# Tuning a minibinder against a VapC toxin

Our target is a VapC family toxin from a type II toxin-antitoxin system in Phyllobacteriaceae.

Target sequence: MKGFLVDTSVLSQIAPGRVSDAAAQWFRDNDGSLYLPVVALSEIRQGVARLERMGASRKAETLSLWFEETMAAFSDFLVPISARIALEAGALSDRANAIGKNPGYADILIAATALVSEMPVATRNLRHFKPLGIACLDPLSNVS

The starting design is a helical minibinder of 79 residues, and it has no well-defined position on the target.

Starting sequence: GSEERERLRKEYAALLEELQEKLAGHEAKYEKFDSLVAAMDGDDPDLDEHEERRSPAWTYIFLTGRRVRGVLRRLAELA

Backbone model:
Amino acid sequence: MKGFLVDTSVLSQIAPGRVSDAAAQWFRDNDGSLYLPVVALSEIRQGVARLERMGASRKAETLSLWFEETMAAFSDFLVPISARIALEAGALSDRANAIGKNPGYADILIAATALVSEMPVATRNLRHFKPLGIACLDPLSNVS
Amino acid sequence: GSEERERLRKEYAALLEELQEKLAGHEAKYEKFDSLVAAMDGDDPDLDEHEERRSPAWTYIFLTGRRVRGVLRRLAELA
Repeated sequence: MKGFLVDTSVLSQIAPGRVSDAAAQWFRDNDGSLYLPVVALSEIRQGVARLERMGASRKAETLSLWFEETMAAFSDFLVPISARIALEAGALSDRANAIGKNPGYADILIAATALVSEMPVATRNLRHFKPLGIACLDPLSNVS
Repeated sequence: GSEERERLRKEYAALLEELQEKLAGHEAKYEKFDSLVAAMDGDDPDLDEHEERRSPAWTYIFLTGRRVRGVLRRLAELA
């Protein structure tokens, strides 16, 4: 499978607000090759729920509408957690602990999804994935 | 079958109307953007293209475009 597994840190670059030309260009250039791990949906939903609980109702409504549009737009490109991904996540978590790392489980699931799907992770947080041995890149890293 | 093809055609038509509405807002943003680019080209060698920003509507235009491409792909599979 050829493409990029996009984590929440990159997907949020096109959330409501001003989108930079760099983000816009990267998403447009790679349209058709962008996949979302289902755990990213959980992270965005948690963000909406947090805004609602905190009384930031206008922000929560705006983010929720964007989230619904995003789910519809990526519906054919969502990568679910299969049994194979779950098994890989368990093994990956233990290997990370064995070298003294304690990654968050969302990052473990994203990494396992990337491994099974044979796709690099597009992330703003390279330090979360490089120690796990996962091919990854920051599409918005500094270019000159 | 024919019911699925008709449903997809209706979905396609609705998405095209939605895209046209989003594009109408995009032109207003582009007028400001074009003026900014013209000023940059004439005067400041230190100005960084990375500071250019697109309107919030770009996000919804991009996402709607993916939905349109998805429907077209499914229609092509039925042909």

Every structure and every shift in binding described here is a computational prediction, unconfirmed by measurement. In each round, a script mutates the running best, which is replaced only if the variant comes out ahead.

## Round 1: positions 66 and 69

Swap in p.Arg66Glu and p.Arg69Tyr, and the binder is predicted to end up weaker. Its second helix trades positive charges for an acid and an aromatic ring. Neither version settles on the target, so contacts cannot explain the drop.

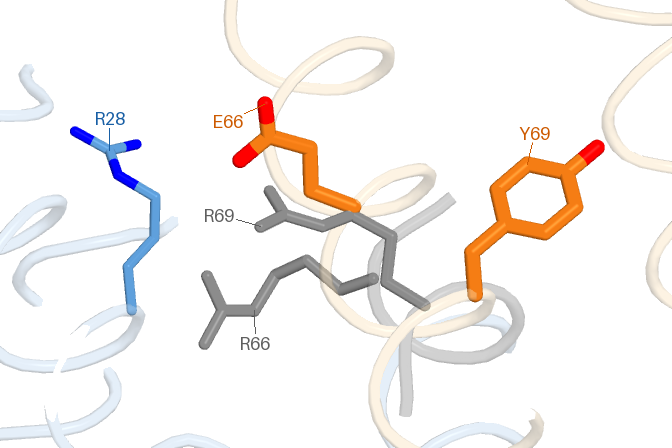
The p.Arg66Glu and p.Arg69Tyr mutations near target Arg28, with the old binder overlaid on the new pose, old side chains gray, new ones orange and target residues blue. Here and below, any dashes link polar atoms that lie close in one sampled model; the text goes by what most predictions agree on, which may be fewer bonds.

## Round 2: positions 63 and 66

Together, p.Leu63His and p.Arg66His probably impair predicted binding. Polar, mostly neutral rings replace a greasy side chain and a charged one on the second helix, and the binder's placement stays uncertain.

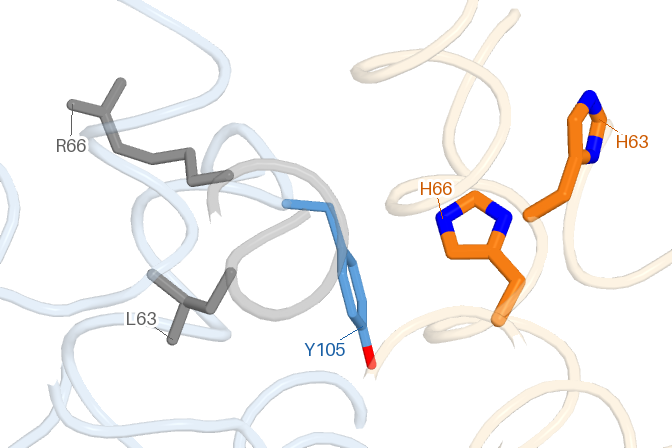
An overlay of p.Leu63His and p.Arg66His, with target Tyr105.

## Round 3: position 52

The p.Glu52Ala change seems to hurt in the model. Trimming this second-helix acid to a methyl group yields no reliable pose, so there is no interface to interpret.

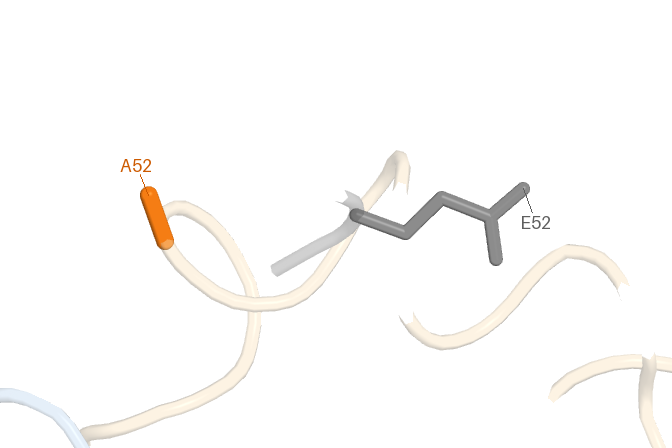
An overlay of p.Glu52Ala, with no target residue close enough to draw.

## Round 4: positions 63 and 67

Carrying p.Leu63Glu and p.Arg67Ala, the binder is expected to attach less firmly. The second helix becomes more negative and less hydrophobic, and still finds no definite site.

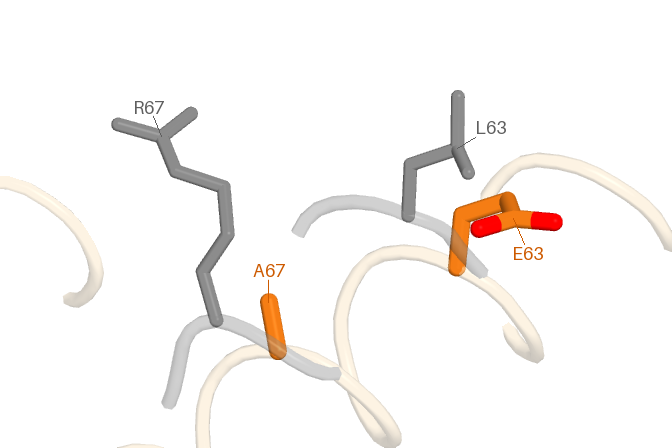
An overlay of p.Leu63Glu and p.Arg67Ala, with no target residue in range.

## Round 5: positions 29, 52 and 64

With p.Lys29Asp, p.Glu52His and p.Thr64Asp, the design is probably a weaker binder than the running best, the prediction says. Each helix gains an aspartate, which tends to be a poor helix former, but with no trustworthy pose the cause remains open.

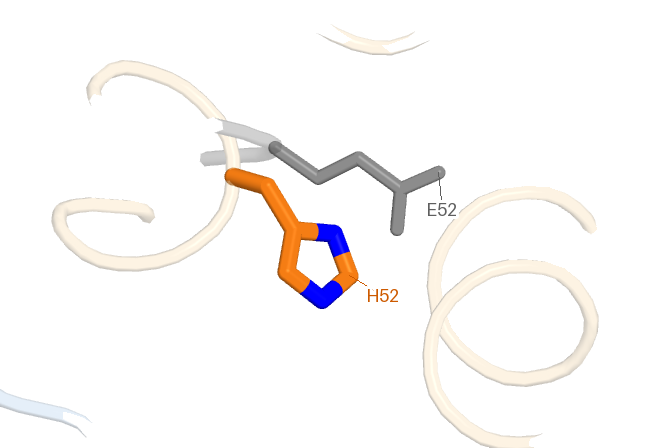
An overlay of p.Glu52His, with no target residue nearby.

## Round 6: position 52

Swap in p.Glu52Arg and the binder is predicted to bind much like the running best. A pose does emerge, with the new arginine grazing target Val19, Ser20 and Asp21. Reversing the charge may suit that aspartate, but no salt bridge forms. The starting design stays.

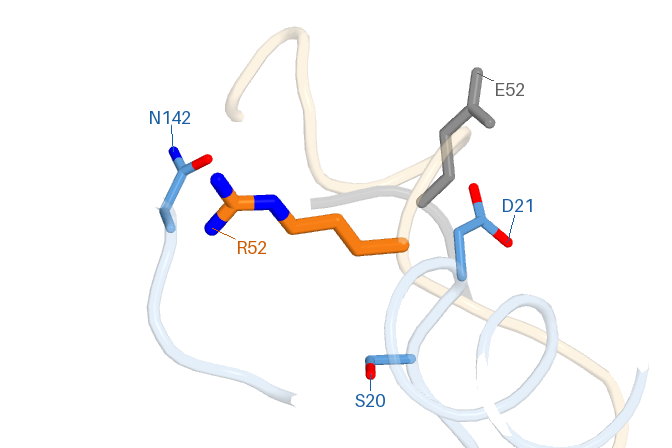
The p.Glu52Arg mutation with target Ser20, Asp21 and Asn142.

## Round 7: positions 33, 63 and 73

The combination of p.Phe33Asn, p.Leu63Asn and p.Arg73Trp probably impairs modelled binding. Each helix gives up a hydrophobic side chain for a small polar one, and the second also swaps a charge for a bulky ring. No dependable pose shows which matters.

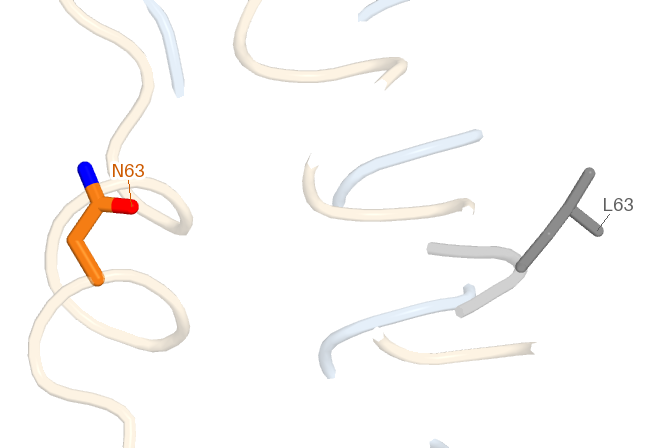
An overlay of p.Leu63Asn, with no target residue close enough to show.

## Round 8: positions 29 and 69

The p.Lys29Leu and p.Arg69His changes seem to hurt predicted binding. Each helix loses a positive charge, and the binder's position remains unresolved, leaving no contacts to compare.

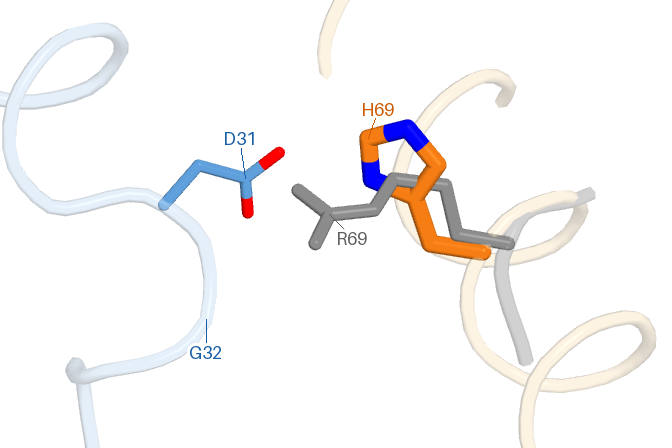
The p.Arg69His mutation with target Asp31 and Gly32.

## Round 9: positions 52 and 56

Carrying p.Glu52Ala and p.Pro56Thr, the binder is predicted to attach far more firmly. Its second helix now has a definite seat. Binder Thr56 rests against target Pro16 and hydrogen bonds to the backbone of Gly17, which binder Ala52 just brushes.

Ala52 alone did poorly in round 3, so the threonine makes the difference in this pair, though it may need the alanine. Proline has no hydrogen bond donor and constrains a helix, whereas threonine offers a hydroxyl and a methyl group, plausibly a good match for this target loop. Both mutations enter the running best.

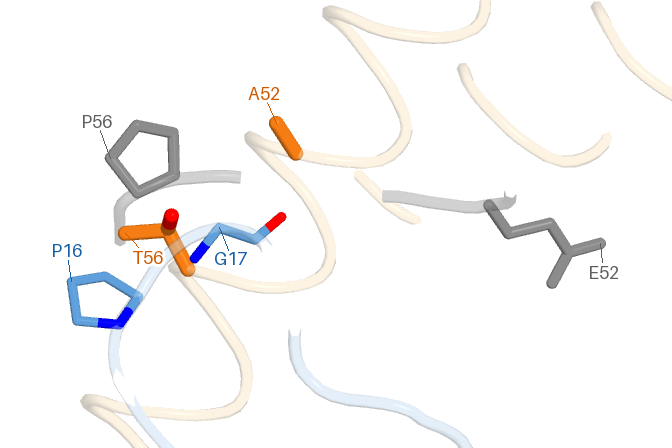
An overlay of p.Glu52Ala and p.Pro56Thr, with target Pro16 and Gly17.

## Round 10: positions 62, 67 and 70

With p.Phe62Leu, p.Arg67Glu and p.Gly70Ile, the modelled design is probably a far weaker binder than the running best. The defined pose is lost. Binder Phe62 had lain against target Ile14, Phe27 and Asp31, while binder Arg67 formed a salt bridge with target Glu69 and leaned on Ala72 and Ala73. Binder Gly70 only skimmed target Asp76.

Leucine may underfill the ring's space, and glutamate would face a like charge, but the effects cannot be separated.

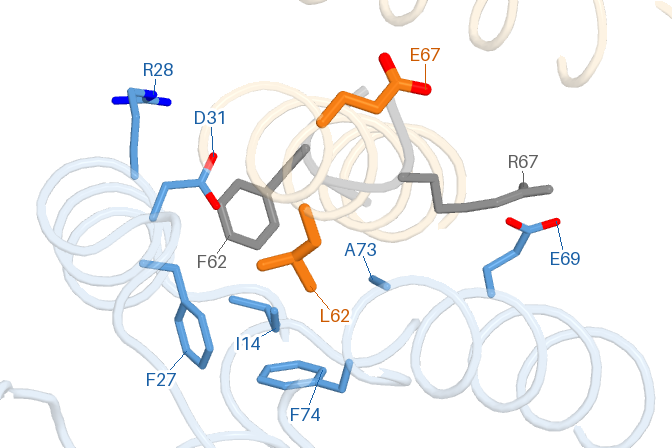
The p.Phe62Leu and p.Arg67Glu mutations with target residues including Ile14, Phe27, Asp31 and Glu69.

## Round 11: positions 56, 63 and 66

Swap in p.Thr56Ile, p.Leu63Ala and p.Arg66His, and the binder ends up weaker in the prediction. Binder Ile56 still meets target Pro16 but, having no hydroxyl, loses the hydrogen bond to Gly17. Binder Leu63 had covered target Glu69, Thr70 and Ala73, a patch that alanine hardly reaches.

At binder position 66, histidine turns arginine's salt bridge with target Asp31 into a hydrogen bond and adds backbone bonds to Gly32 and Leu34. Binder Tyr60 also lets go of target Leu65 and Trp66. The losses apparently outweigh the gains.

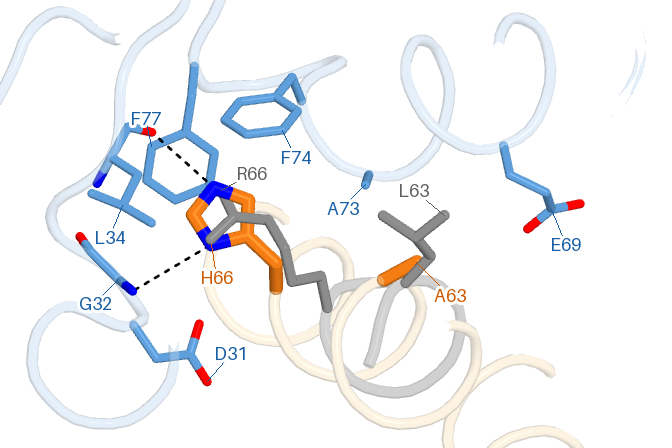
The p.Arg66His and p.Leu63Ala mutations with target residues including Asp31, Gly32, Leu34, Glu69 and Ala73.

## Round 12: positions 60 and 67

Together, p.Tyr60Pro and p.Arg67Leu probably impair computed binding severely. No reliable pose survives. Binder Tyr60 had spread across target Pro16, Leu65, Trp66 and Glu69, hydrogen bonding to the Trp66 backbone. Proline cannot cover that surface and may kink the helix, while leucine cannot replace binder Arg67's salt bridge with target Glu69.

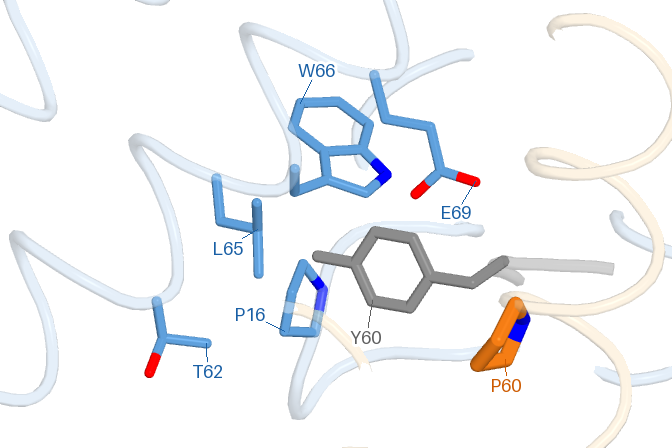
The p.Tyr60Pro mutation with target Pro16, Thr62, Leu65, Trp66 and Glu69.

## Round 13: positions 52, 55 and 58

The p.Ala52Ser, p.Ser55Thr and p.Trp58Phe changes seem to hurt predicted binding badly. Although each looks conservative, the binder loses its seat. Binder Ala52 and Ser55 had sat by target Gly17, with Ser55 bonding to the backbone of Arg18 and Val19. Binder Trp58 had nestled against target Ile14, Val19 and Ala24.

Threonine's extra methyl may crowd the loop, or phenylalanine may be too small for the hydrophobic patch.

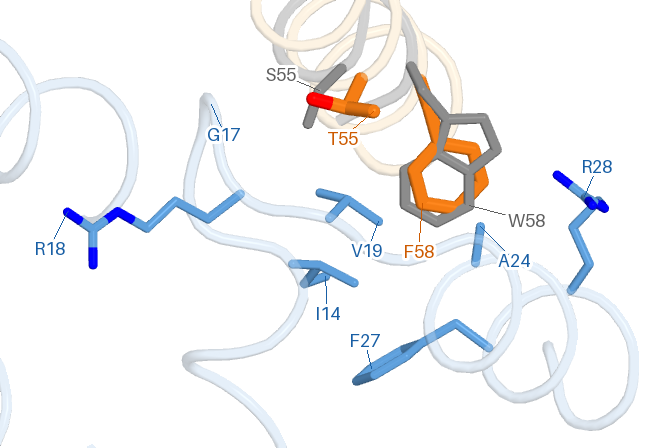
The p.Trp58Phe and p.Ser55Thr mutations with target residues including Ile14, Gly17, Arg18, Val19 and Ala24.

## Round 14: positions 58 and 69

Carrying p.Trp58His and p.Arg69Lys, the binder is expected to attach less firmly. Binder Lys69 keeps arginine's salt bridge with target Asp31. Binder His58, smaller and more polar than tryptophan, leaves target Ile14, Val19 and Ala24 for Arg28.

Binder Ser55 and Thr56 lose their bonds to the target loop's backbone. Ser55 bonds to target Asp21 instead, and binder Glu51 comes unfavorably close to that same acid. This suggests that tryptophan helps position this end of the helix, though it is not changed alone.

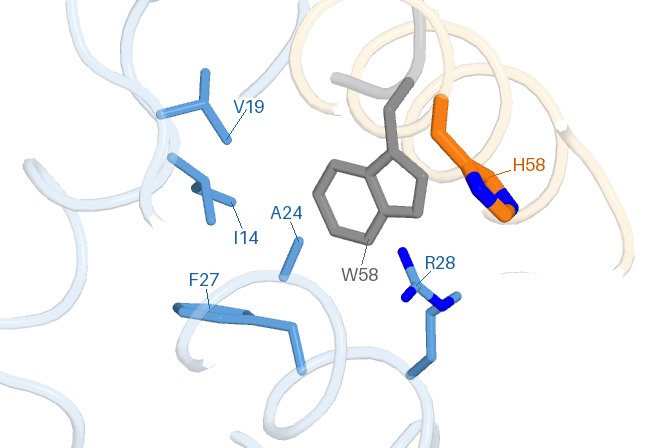
The p.Trp58His mutation with target Ile14, Val19, Ala24, Phe27 and Arg28.

## Round 15: positions 63 and 73

With p.Leu63Phe and p.Arg73Gly, the design is predicted to be a much weaker binder than the running best. Its placement becomes uncertain again. Phenylalanine may be too bulky where binder Leu63 met target Glu69, Thr70 and Ala73. Glycine removes binder Arg73's salt bridge with target Asp76 and its contact with Phe77, and may loosen the helix too.

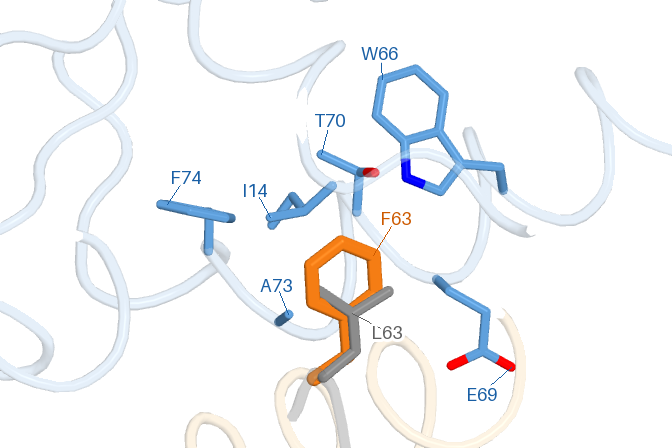
The p.Leu63Phe mutation with target residues including Glu69, Thr70, Ala73 and Phe74.

## Round 16: position 66

Swap in p.Arg66Tyr and the binder ends up far stronger in the model. Binder Arg66 had a salt bridge with target Asp31, a backbone bond to Ala73, and packing against Ala73 and Phe74. Tyrosine gives up those bonds but extends the packing to Asp31, Gly32 and Phe77, and hydrogen bonds to the backbone of Gly32, Ser33 and Leu34.

A ring tipped with a hydroxyl seems well suited to aromatic residues bordered by exposed backbone. Elsewhere, target Glu69 switches its salt bridge from binder Arg67 to Lys22 on the first helix. Tyr66 joins the running best.

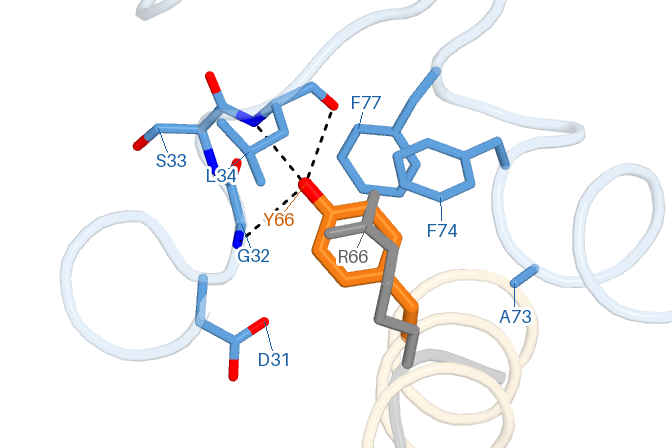
The p.Arg66Tyr mutation with target Asp31, Gly32, Ser33, Leu34, Ala73, Phe74 and Phe77.

## Round 17: positions 22, 60 and 74

The combination of p.Lys22His, p.Tyr60Lys and p.Arg74Lys probably impairs predicted binding by a wide margin. Binder His22 drops the salt bridge with target Glu69, and binder Lys60 picks it up, but without tyrosine's packing and backbone bond at target Trp66. Binder Lys74 still pairs with target Asp76. With the charge pairing largely preserved, the missing tyrosine is a plausible, unproven cause.

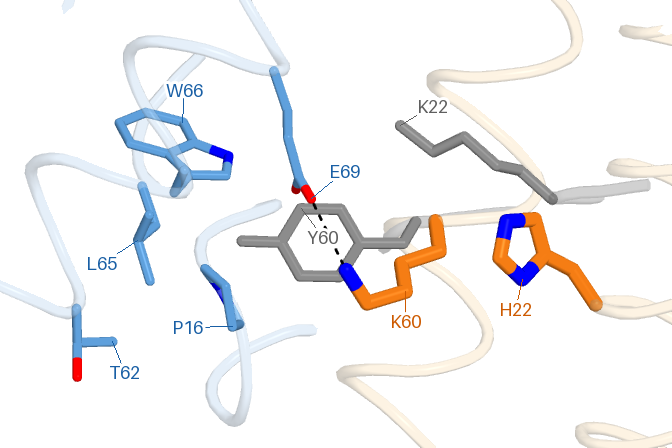
The p.Tyr60Lys and p.Lys22His mutations with target residues including Leu65, Trp66 and Glu69.

## Round 18: positions 60, 62 and 73

The p.Tyr60Gly, p.Phe62Tyr and p.Arg73Lys changes seem to hurt greatly in the model. Binder Tyr62 keeps the ring's contacts with target Ile14 and Phe27. Binder Gly60, however, abandons target Trp66 and Glu69, and binder Lys73 loses arginine's backbone bond to target Asp76. The salt bridge from binder Lys22 goes too.

Every variant lacking Tyr60 has fared much worse, though each carries other mutations.

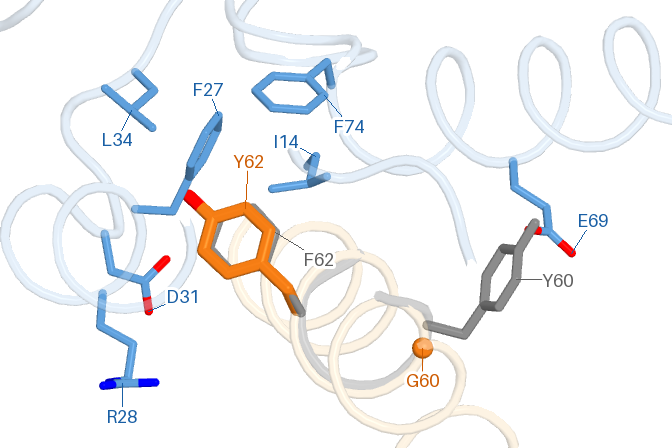
The p.Phe62Tyr and p.Tyr60Gly mutations with target residues including Ile14, Phe27 and Glu69.

## Round 19: positions 18, 66 and 70

Carrying p.Glu18Ile, p.Tyr66Arg and p.Gly70Arg, the binder is predicted to attach more firmly. Where glycine only skimmed target Asp76, binder Arg70 packs against it, forms a salt bridge with it and hydrogen bonds to Ser75. Binder Arg66 gives up tyrosine's wider contacts and regains its salt bridge with target Asp31, while binder Arg67 pairs with target Glu69 again. Binder position 18, on the first helix, has no lasting target contact in either form.

Arg70 is an appealing explanation, since it complements an acidic loop and favors a helix more than glycine does. Still, no variant isolates it, and this round does not show that arginine beats tyrosine at 66. All three mutations are kept.

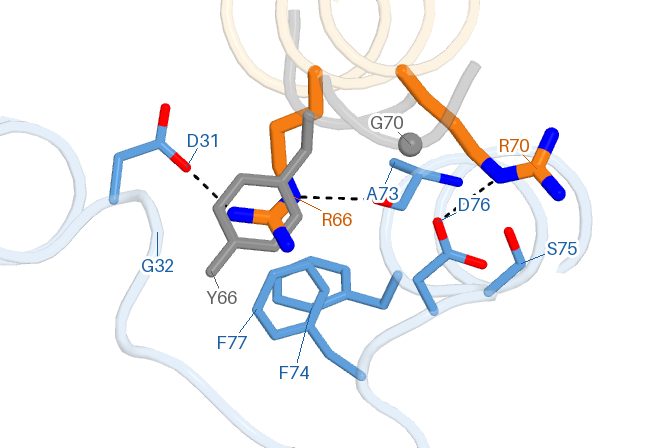
The p.Tyr66Arg and p.Gly70Arg mutations with target residues including Asp31, Ala73, Phe74, Ser75 and Asp76.

## What this target wants

The round 19 design is the overall best, with a confidently modelled interface and far stronger predicted binding than the start. Its net changes are p.Glu18Ile, p.Glu52Ala, p.Pro56Thr and p.Gly70Arg.

Final sequence: GSEERERLRKEYAALLEILQEKLAGHEAKYEKFDSLVAAMDGDDPDLDEHEARRSTAWTYIFLTGRRVRRVLRRLAELA

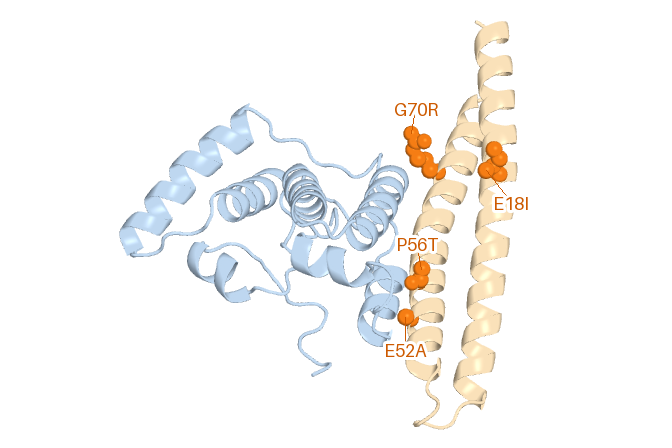
The final complex, with the target pale blue, the binder pale orange and side chains that differ from the start as orange spheres.

The predictions favor a binder whose second helix carries nearly the whole interface. At one end, they favor small side chains against the target loop from Pro16 to Val19: binder Ala52, with Ser55 and Thr56 hydrogen bonding to the loop's backbone. Binder Thr59 adds a backbone bond to target Ile14.

In the middle, they favor aromatic and hydrophobic packing. Binder Trp58 and Phe62 cover the patch around target Ile14, binder Tyr60 meets target Trp66, and binder Leu63 lies against target Thr70 and Ala73.

Farther along, they favor positive charges facing the target's acids. Binder Arg66 and Arg69 pair with target Asp31, binder Lys22 and Arg67 with target Glu69, and binder Arg70, Arg73 and Arg74 with target Asp76. Tyrosine also does very well at binder position 66, though it is untested alongside Arg70.

The predictions argue against proline at binder position 56, shrinking the rings at 58, 60 or 62, resizing Leu63, and removing or reversing the charges at 67 and 73. Most of these warnings come from combined mutations, so they are less certain than the gains from Thr56 and Tyr66.